The target is 2-amino-4-hydroxy-6-hydroxymethyldihydropteridine pyrophosphokinase, an enzyme of folate synthesis, from an unclassified Nitrospirota bacterium. The binder is a 70-residue miniprotein. All structures and outcomes here come from computer models, and none has been checked by experiment.

Target sequence: MPKVEAYIGIGSNLGDRRDFCSRALGLLGLLPRSVLTGYSFTYETEAVGDVGGPFLNLVAKIETELPAERLLELLLETERGLGRTLDKRQGPRTIDLDLLLYGDQVMKEPGPNGLILPHPRLHFRRFVLVPLAELAPDLCHPVLKQTVSALLERVHDPHEVRRLPHPVIPWSRGGDRCGLPAS

Starting binder: SREEALQKLYDHLMKRFGVTSSEEAVNRFVAANFNERMRIVAELRAALTKEELDIVMEKLYEEYLKYVQQ

Folding the sequences together gives this model.
Amino acid sequence: MPKVEAYIGIGSNLGDRRDFCSRALGLLGLLPRSVLTGYSFTYETEAVGDVGGPFLNLVAKIETELPAERLLELLLETERGLGRTLDKRQGPRTIDLDLLLYGDQVMKEPGPNGLILPHPRLHFRRFVLVPLAELAPDLCHPVLKQTVSALLERVHDPHEVRRLPHPVIPWSRGGDRCGLPAS
Amino acid sequence: SREEALQKLYDHLMKRFGVTSSEEAVNRFVAANFNERMRIVAELRAALTKEELDIVMEKLYEEYLKYVQQ
């Protein structure tokens, strides 16, 4: 079966932010019918609104046979399992997992669980575009018809995004913090 | 069947880790580092049918999720 390349935004601004991002990457590596094929460096980003302190953000790339709707269901399960509650949508976040792009599929009207493809705000957000451009600078946005790198050049987002020197790696007990990405 | 696929998973892990308990074998899997988990998944992918692999990967995802919540 042909696989689709999907890109997942990962963010955390509560608790041990690196640990939460690391655990999320480990779970993405075990998604059914999917392969984690890469992930970006981790970035510290300015929080938007009243959500508390700065976020850690990164982007993961997977190849998947899962339909986009099923993939989103599993991402929401991962968020809940890592401690995100549905009642705290505006507060600090243990983990956020966003489906950014699913191949070149366009879904302009909300599907199950509010799925919209590509993610409707990705092109406004430096904290998405910076790590996404690291992984896929030449990827074409299927609606805007611009590459990710072009979107990053043109974005009007004043929030600071700073790359951290050591990437987050998929979690393991007592794991090596200097492991290599799968990409 | 589901039970047959899970037994193939447990047999594989027990042999892989040299243990005789399926519970211990799964515990060894979830506690392994990322590269070892991915190697084991590749072994399972090569050894199982697509339907069996889907069942097994759902089980491994569930067990890993429980483990990281601790």

The site centres on two target helices, one bearing Arg23, Leu27 and Leu30, the other Leu74, Glu77, Thr78 and Leu82. Beside them lie Leu31 through Leu36, Glu65, and a loop from Pro170 to Gly174 that includes Trp171. Each round mutates the reference, the best binder so far, which is initially the starting design.

Round 1: What happens with Phe29 to His, Tyr61 to Asn, Leu65 to Ile and Gln69 to His?

Result: Predicted binding is sharply reduced. In the reference, Phe29 rests on target Leu30, while the binder's fourth helix lays Tyr61 across target Leu27, Leu30 and Leu31, with Leu65 and Gln69 reaching Gly81. The variant cannot be placed reliably, but exchanging two aromatic rings for more polar groups plausibly leaves those leucines poorly covered.

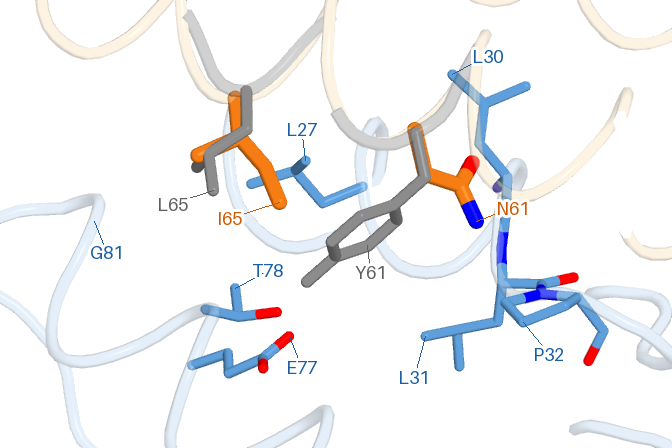
Tyr61 to Asn and Leu65 to Ile, laid onto the earlier pose near target Leu27, Leu30 and Thr78, with old side chains gray, new ones orange and target residues blue. Dashes in these pictures mark polar contacts in a single prediction; some don't hold up in repeat predictions, and the text doesn't count them.

Round 2: How does the binder fare with Phe29 to Lys and Met38 to His?

Result: It scores far below the reference. Phe29, in the second helix, and Met38, in the third, originally give target Leu30 and Gly29 nonpolar partners. A charge and a polar ring probably suit that surface badly, though the model offers no dependable pose to confirm it.

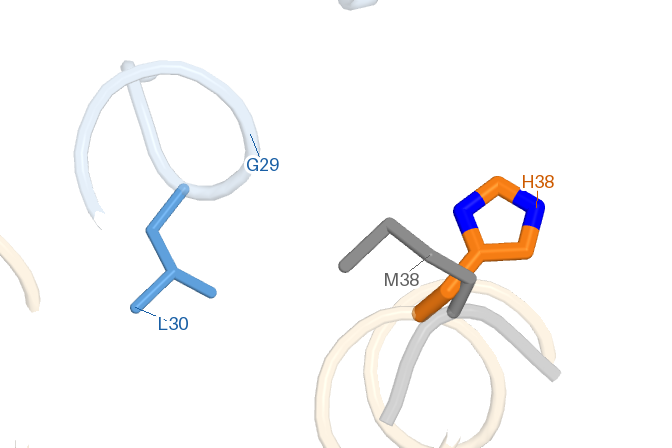
Met38 to His beside target Gly29 and Leu30.

Round 3: What about Ala32 to Leu, Phe34 to Trp, Tyr64 to Ile and Tyr67 to Trp?

Result: The variant is expected to be a weaker binder. Before mutation, Ala32 grazes target Ser172, Phe34 meets Leu36 and Pro170, and both tyrosines lie against Trp171. All four neighbours of this target loop change shape together, and the new binding arrangement is too uncertain to single out a cause.

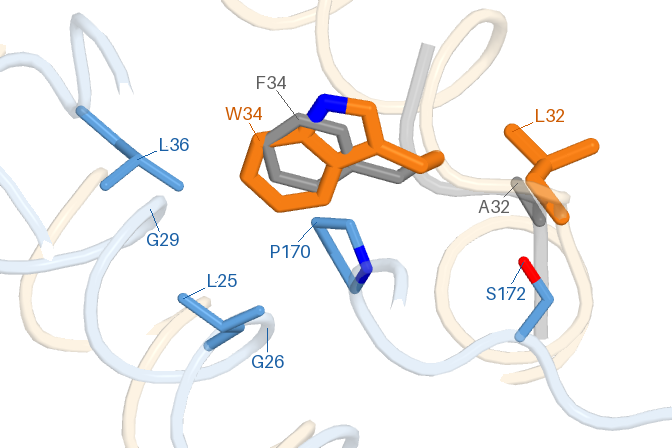
Phe34 to Trp and Ala32 to Leu near target Leu36, Pro170 and Ser172.

Round 4: What comes of Asn33 to Pro and Tyr64 to Gly?

Result: Predicted binding is greatly improved, and this becomes the reference. Loop residue 33 only brushes target Ser172 either way. Tyr64 presses on target Gly26, Leu27, Leu30 and Trp171 and hydrogen-bonds to the Trp171 backbone, whereas glycine makes little contact. Yet binder Val30 gains a backbone hydrogen bond to Trp171, Arg37 settles against it, and Val68 reaches target Leu82. Removing the ring may let the surfaces fit more closely, and proline may stiffen the loop; their shares cannot be separated.

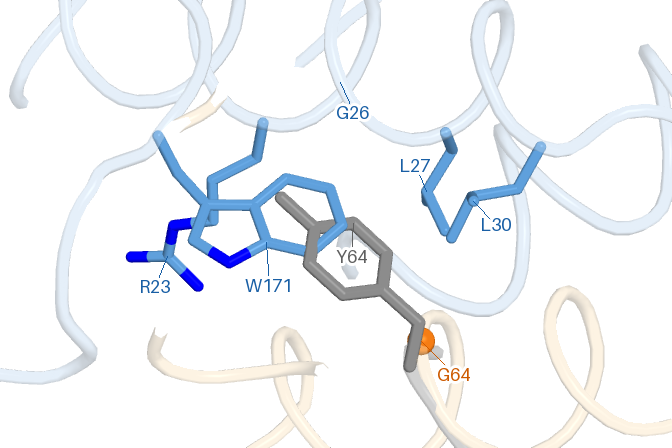
Tyr64 to Gly among target Gly26, Leu27, Leu30 and Trp171.

Round 5: How do Asp54 to Gln, Glu58 to Tyr, Gly64 to Phe and Val68 to Glu play out?

Result: They are predicted to weaken binding substantially. Gln54 and Tyr58 add hydrogen bonds to target Arg33 and Glu77, Glu68 forms a salt bridge with Arg23, and Phe64 refills the space beside Trp171. However, position 68 gives up nonpolar contact with Leu27 and Trp171, and the Trp171 contacts just gained by binder Val30 and Arg37 vanish. The added polar bonds apparently do not make up for the altered fit.

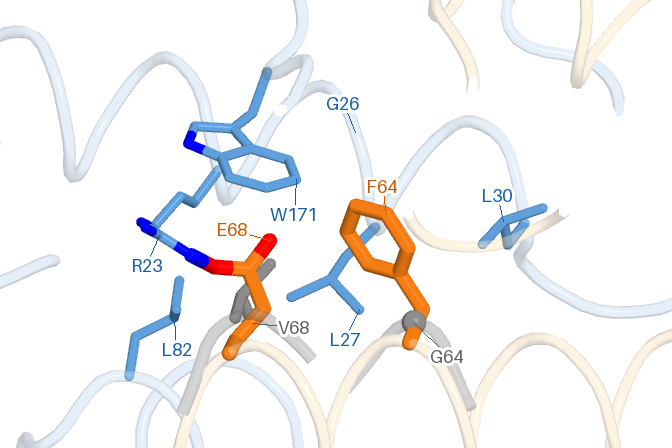
Val68 to Glu and Gly64 to Phe with target Arg23, Leu27, Leu82 and Trp171.

Round 6: Where do Thr20 to Glu, Met57 to Lys, Tyr61 to Phe and Tyr67 to Phe lead?

Result: The variant scores above the reference and replaces it. Lys57 keeps methionine's contact with target Leu30 and adds hydrogen bonds to the backbone of Leu31 and Ser34, fitting work for a greasy stem with an amine tip. Phe61 loses its hydrogen bonds to target Leu74 and Thr78 but adds Pro32 to its nonpolar partners. Position 20 stays off the interface, and binder residues 30, 37 and 67 lose their hold on Trp171. The changes at 57 and 61 are thus the likeliest contributors.

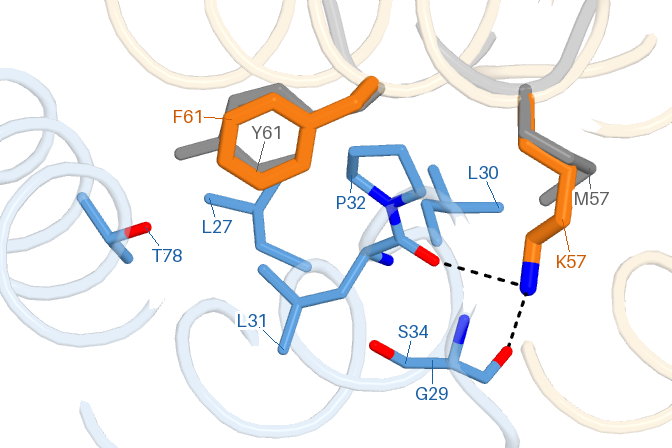
Tyr61 to Phe and Met57 to Lys near target Leu30, Leu31, Pro32 and Ser34.

Round 7: What follows from Arg37 to Gln, Met38 to Tyr, Arg45 to Gln and Phe61 to Leu?

Result: Predicted binding is reduced. Gln37, like the arginine here, makes only glancing contact, and Tyr38 moves from target Gly29 to Leu180. Gln45 removes a charge near target Lys3, which should ease repulsion. Leu61 still meets target Leu27, Leu30 and Leu31 but misses Pro32 and Leu74, suggesting that it is too small to span the patch.

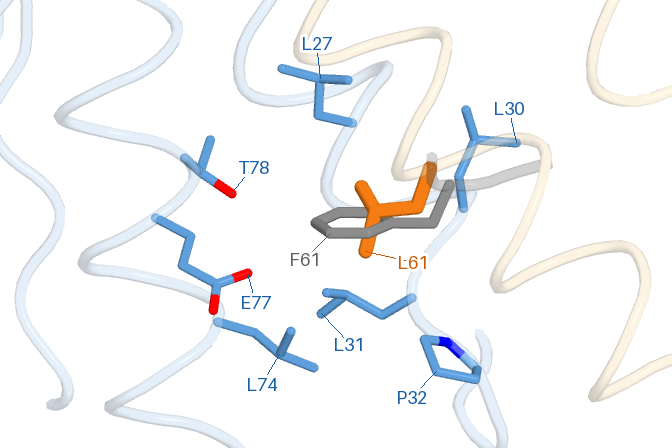
Phe61 to Leu amid target Leu27, Leu30, Leu31, Pro32 and Leu74.

Round 8: What is the effect of Lys50 to Met and Phe61 to Tyr?

Result: A much weaker binder is expected. Met50, in the fourth helix, escapes the like charge of target Arg33 but forfeits the salt bridge with Glu65. Tyr61 regains its hydrogen bond to target Thr78 while losing side-chain packing with Pro32 and Leu74. Either loss could matter, although the pattern agrees with round 6 in favoring phenylalanine.

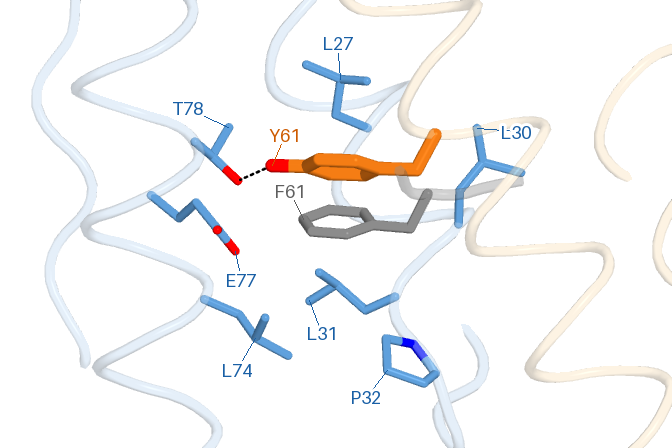
Phe61 to Tyr near target Pro32, Leu74 and Thr78.

Round 9: And Phe34 to Trp, Arg37 to Lys, Lys57 to Arg and Val68 to Trp?

Result: Predicted binding is essentially unchanged, so the reference stays. Trp34 keeps target Leu36 while shifting its other contacts, and Lys37 remains peripheral. Arg57 preserves the hydrogen bonds to the target backbone at Leu31 and Ser34. Trp68 retains valine's partners and adds Trp171. Each substitution keeps the broad character of the old side chain, which may explain the tolerance.

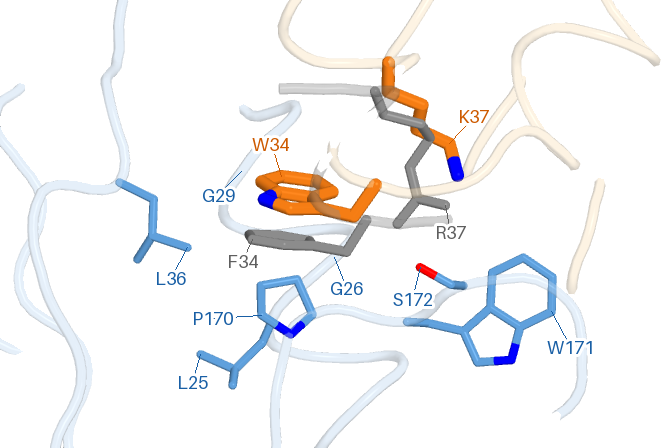
Phe34 to Trp and Arg37 to Lys near target Leu36, Pro170 and Trp171.

Round 10: What do Phe29 to Ile, Arg45 to Ser, Lys50 to Thr and Gly64 to Thr do?

Result: The design scores well below the reference. Ile29 no longer holds target Leu30, Ser45 is clear of Lys3, and Thr50 drops the Glu65 salt bridge. Thr64 fills space against target Leu27 and Leu30, but binder Phe61 loses Pro32 and Val68 loses Leu27. Being nonpolar seems insufficient at 29, and extra bulk at 64 may disturb its neighbours.

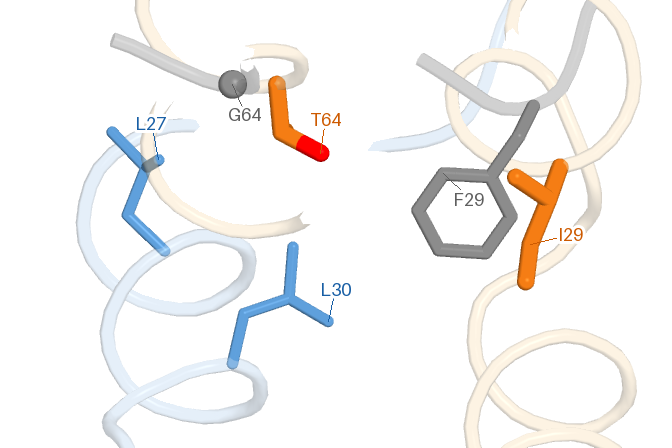
Gly64 to Thr and Phe29 to Ile beside target Leu27 and Leu30.

Round 11: How does the pair Phe29 to Asn and Glu58 to Asp compare?

Result: It is predicted to weaken binding greatly, and no trustworthy complex emerges. In the reference, Phe29 covers target Leu30 and the stem of Glu58 leans on Pro32. Both replacements are shorter and offer less nonpolar surface, so both contacts are probably at risk.

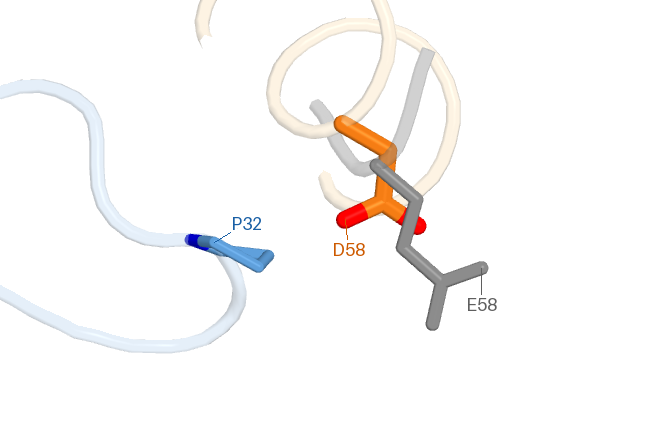
Glu58 to Asp next to target Pro32.

Round 12: What happens with Val30 to Leu, Asn35 to Glu, Leu48 to Met and Leu53 to Tyr?

Result: A stronger binder is expected, and it becomes the reference. Glu35 gives up light contact with target Pro170 and Ser172, while 48 and 53 remain off the interface. Binder Leu30 gains a backbone hydrogen bond to target Trp171, Arg37 again rests on that residue and bonds to its backbone, and Phe67 rejoins it. A few contacts with target Gly26, Gly29 and Leu27 fade. The benefit looks indirect, perhaps from internal repacking that positions the binder better against Trp171.

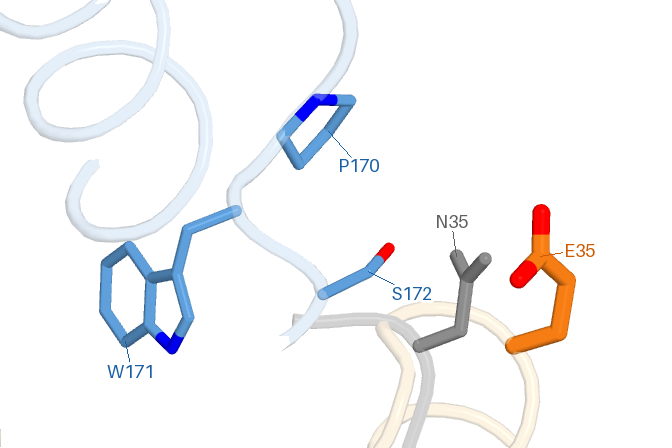
Asn35 to Glu near target Pro170, Trp171 and Ser172.

Round 13: What about Ala31 to Ser, Ala32 to Val, Glu58 to Phe and Leu60 to Pro?

Result: Predicted binding is strongly reduced. Positions 31 and 32 still just skim the target loop, and Phe58 extends beyond target Pro32 to Arg70 and Leu74. But binder Leu30 loses its bond to Trp171, and Phe61 loses Pro32. Pro60 has little target contact, yet it lacks a backbone hydrogen-bond donor and may distort the fourth helix, which carries much of the interface.

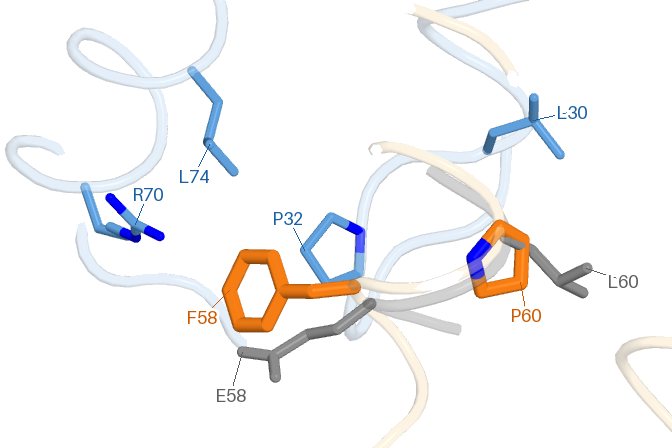
Glu58 to Phe and Leu60 to Pro with target Leu30, Pro32, Arg70 and Leu74.

Round 14: What comes of Arg37 to Lys, Met38 to Phe, Asp54 to Tyr and Leu60 to Ile?

Result: The variant scores far below the reference. Tyr54 replaces a repulsion from target Glu65 with a hydrogen bond, Ile60 meets target Leu30, and Phe38 finds no lasting partner. Meanwhile, both Lys37 and binder Leu30 lack the reference's hydrogen bonds to Trp171, and Phe29 slips off target Leu30. Lysine is tolerated at 37 in round 9, where arginine has no such bond to lose, so any cost there probably depends on context.

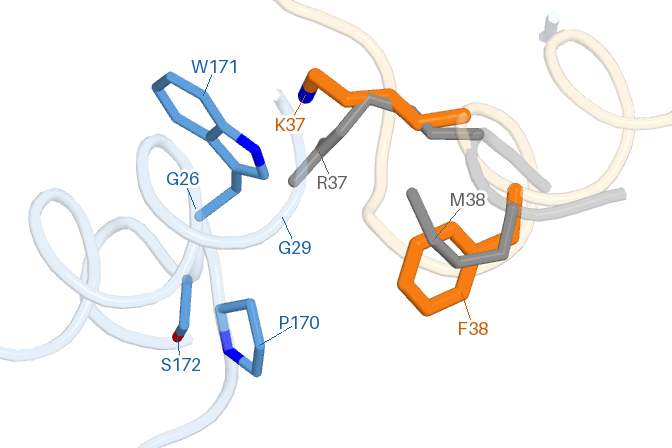
Arg37 to Lys and Met38 to Phe near target Gly29 and Trp171.

Round 15: How does the binder respond to Arg37 to Pro, Glu58 to Asp, Leu65 to Gln and Phe67 to Ala?

Result: It is expected to be far weaker, and it shifts on the target. Pro37 and Ala67 both let go of target Trp171, as does the backbone of binder Leu30. Asp58 hardly reaches target Pro32, and Gln65 trades nonpolar contact with Leu27 for a hydrogen bond to Thr78. Several anchors go at once, and proline may also disrupt the third helix.

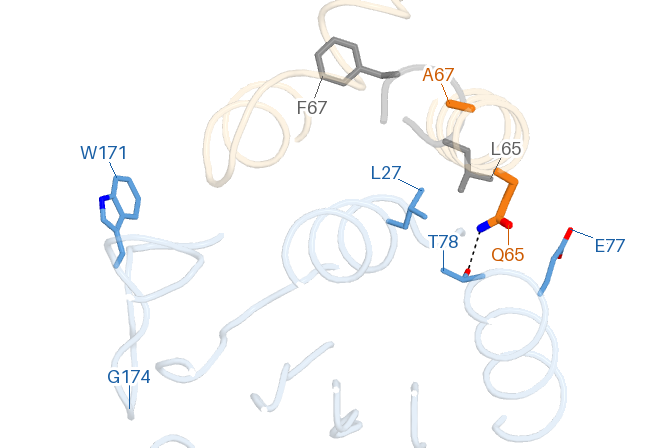
Leu65 to Gln and Phe67 to Ala near target Leu27, Thr78 and Trp171.

Round 16: What follows from Ala31 to Ser, Lys57 to Asn, Leu65 to Lys and Phe67 to Trp?

Result: These mutations are predicted to weaken binding markedly. Ser31 stays marginal, and Trp67 keeps contact with target Trp171. The shorter Asn57 bonds to the target backbone at Leu30 and Arg33 instead of Leu31 and Ser34, and stops covering Leu30. Lys65 forms a salt bridge with target Glu77, but brings charge beside Leu27, and binder Glu62 now faces Glu77's like charge. These trades may be unfavorable, though the contacts alone do not explain so large a drop.

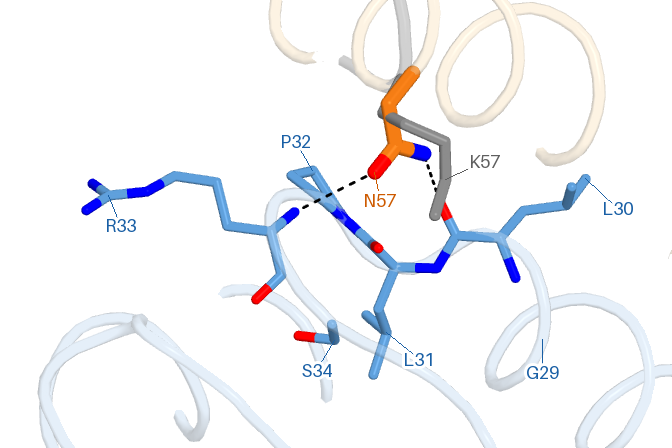
Lys57 to Asn beside target Leu30, Leu31, Arg33 and Ser34.

The best design overall is that of round 12, which also carries the mutations of rounds 4 and 6. It scores far above the start, and its interface is modelled with confidence.

Final binder: SREEALQKLYDHLMKRFGVESSEEAVNRFLAAPFEERMRIVAELRAAMTKEEYDIVKEKLFEEGLKFVQQ

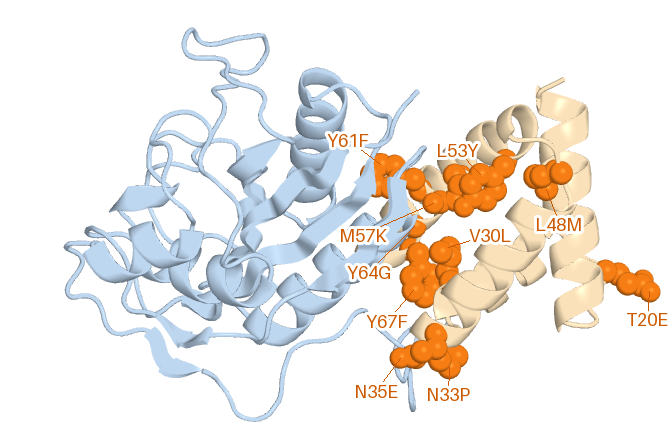
The final complex, with the target pale blue, the binder pale orange and side chains that differ from the start as orange spheres.

What does this target want from a binder? Mutations always come in groups, so preferences at single positions are inferences. The predictions favor nonpolar cover for the target's leucine-rich surface: phenylalanine at binder positions 29 and 61, leucine at 65 and a hydrophobic residue at 68, with glycine leaving room at 64. Around target Trp171, they favor Arg37, an aromatic ring at 67 and a backbone hydrogen bond from position 30, with another aromatic at 34 against target Leu36. At the other end, they favor Lys50 paired with target Glu65, a long basic side chain at 57 reaching the backbone of target Leu31 and Ser34, and Glu58 against Pro32.

They disfavor replacing Phe29 or Lys50, refilling position 64, putting polar groups at 61, 65 or 68, and placing proline within the contacting helices. New hydrogen bonds and salt bridges repeatedly fail to rescue predicted binding when that core fit is disturbed.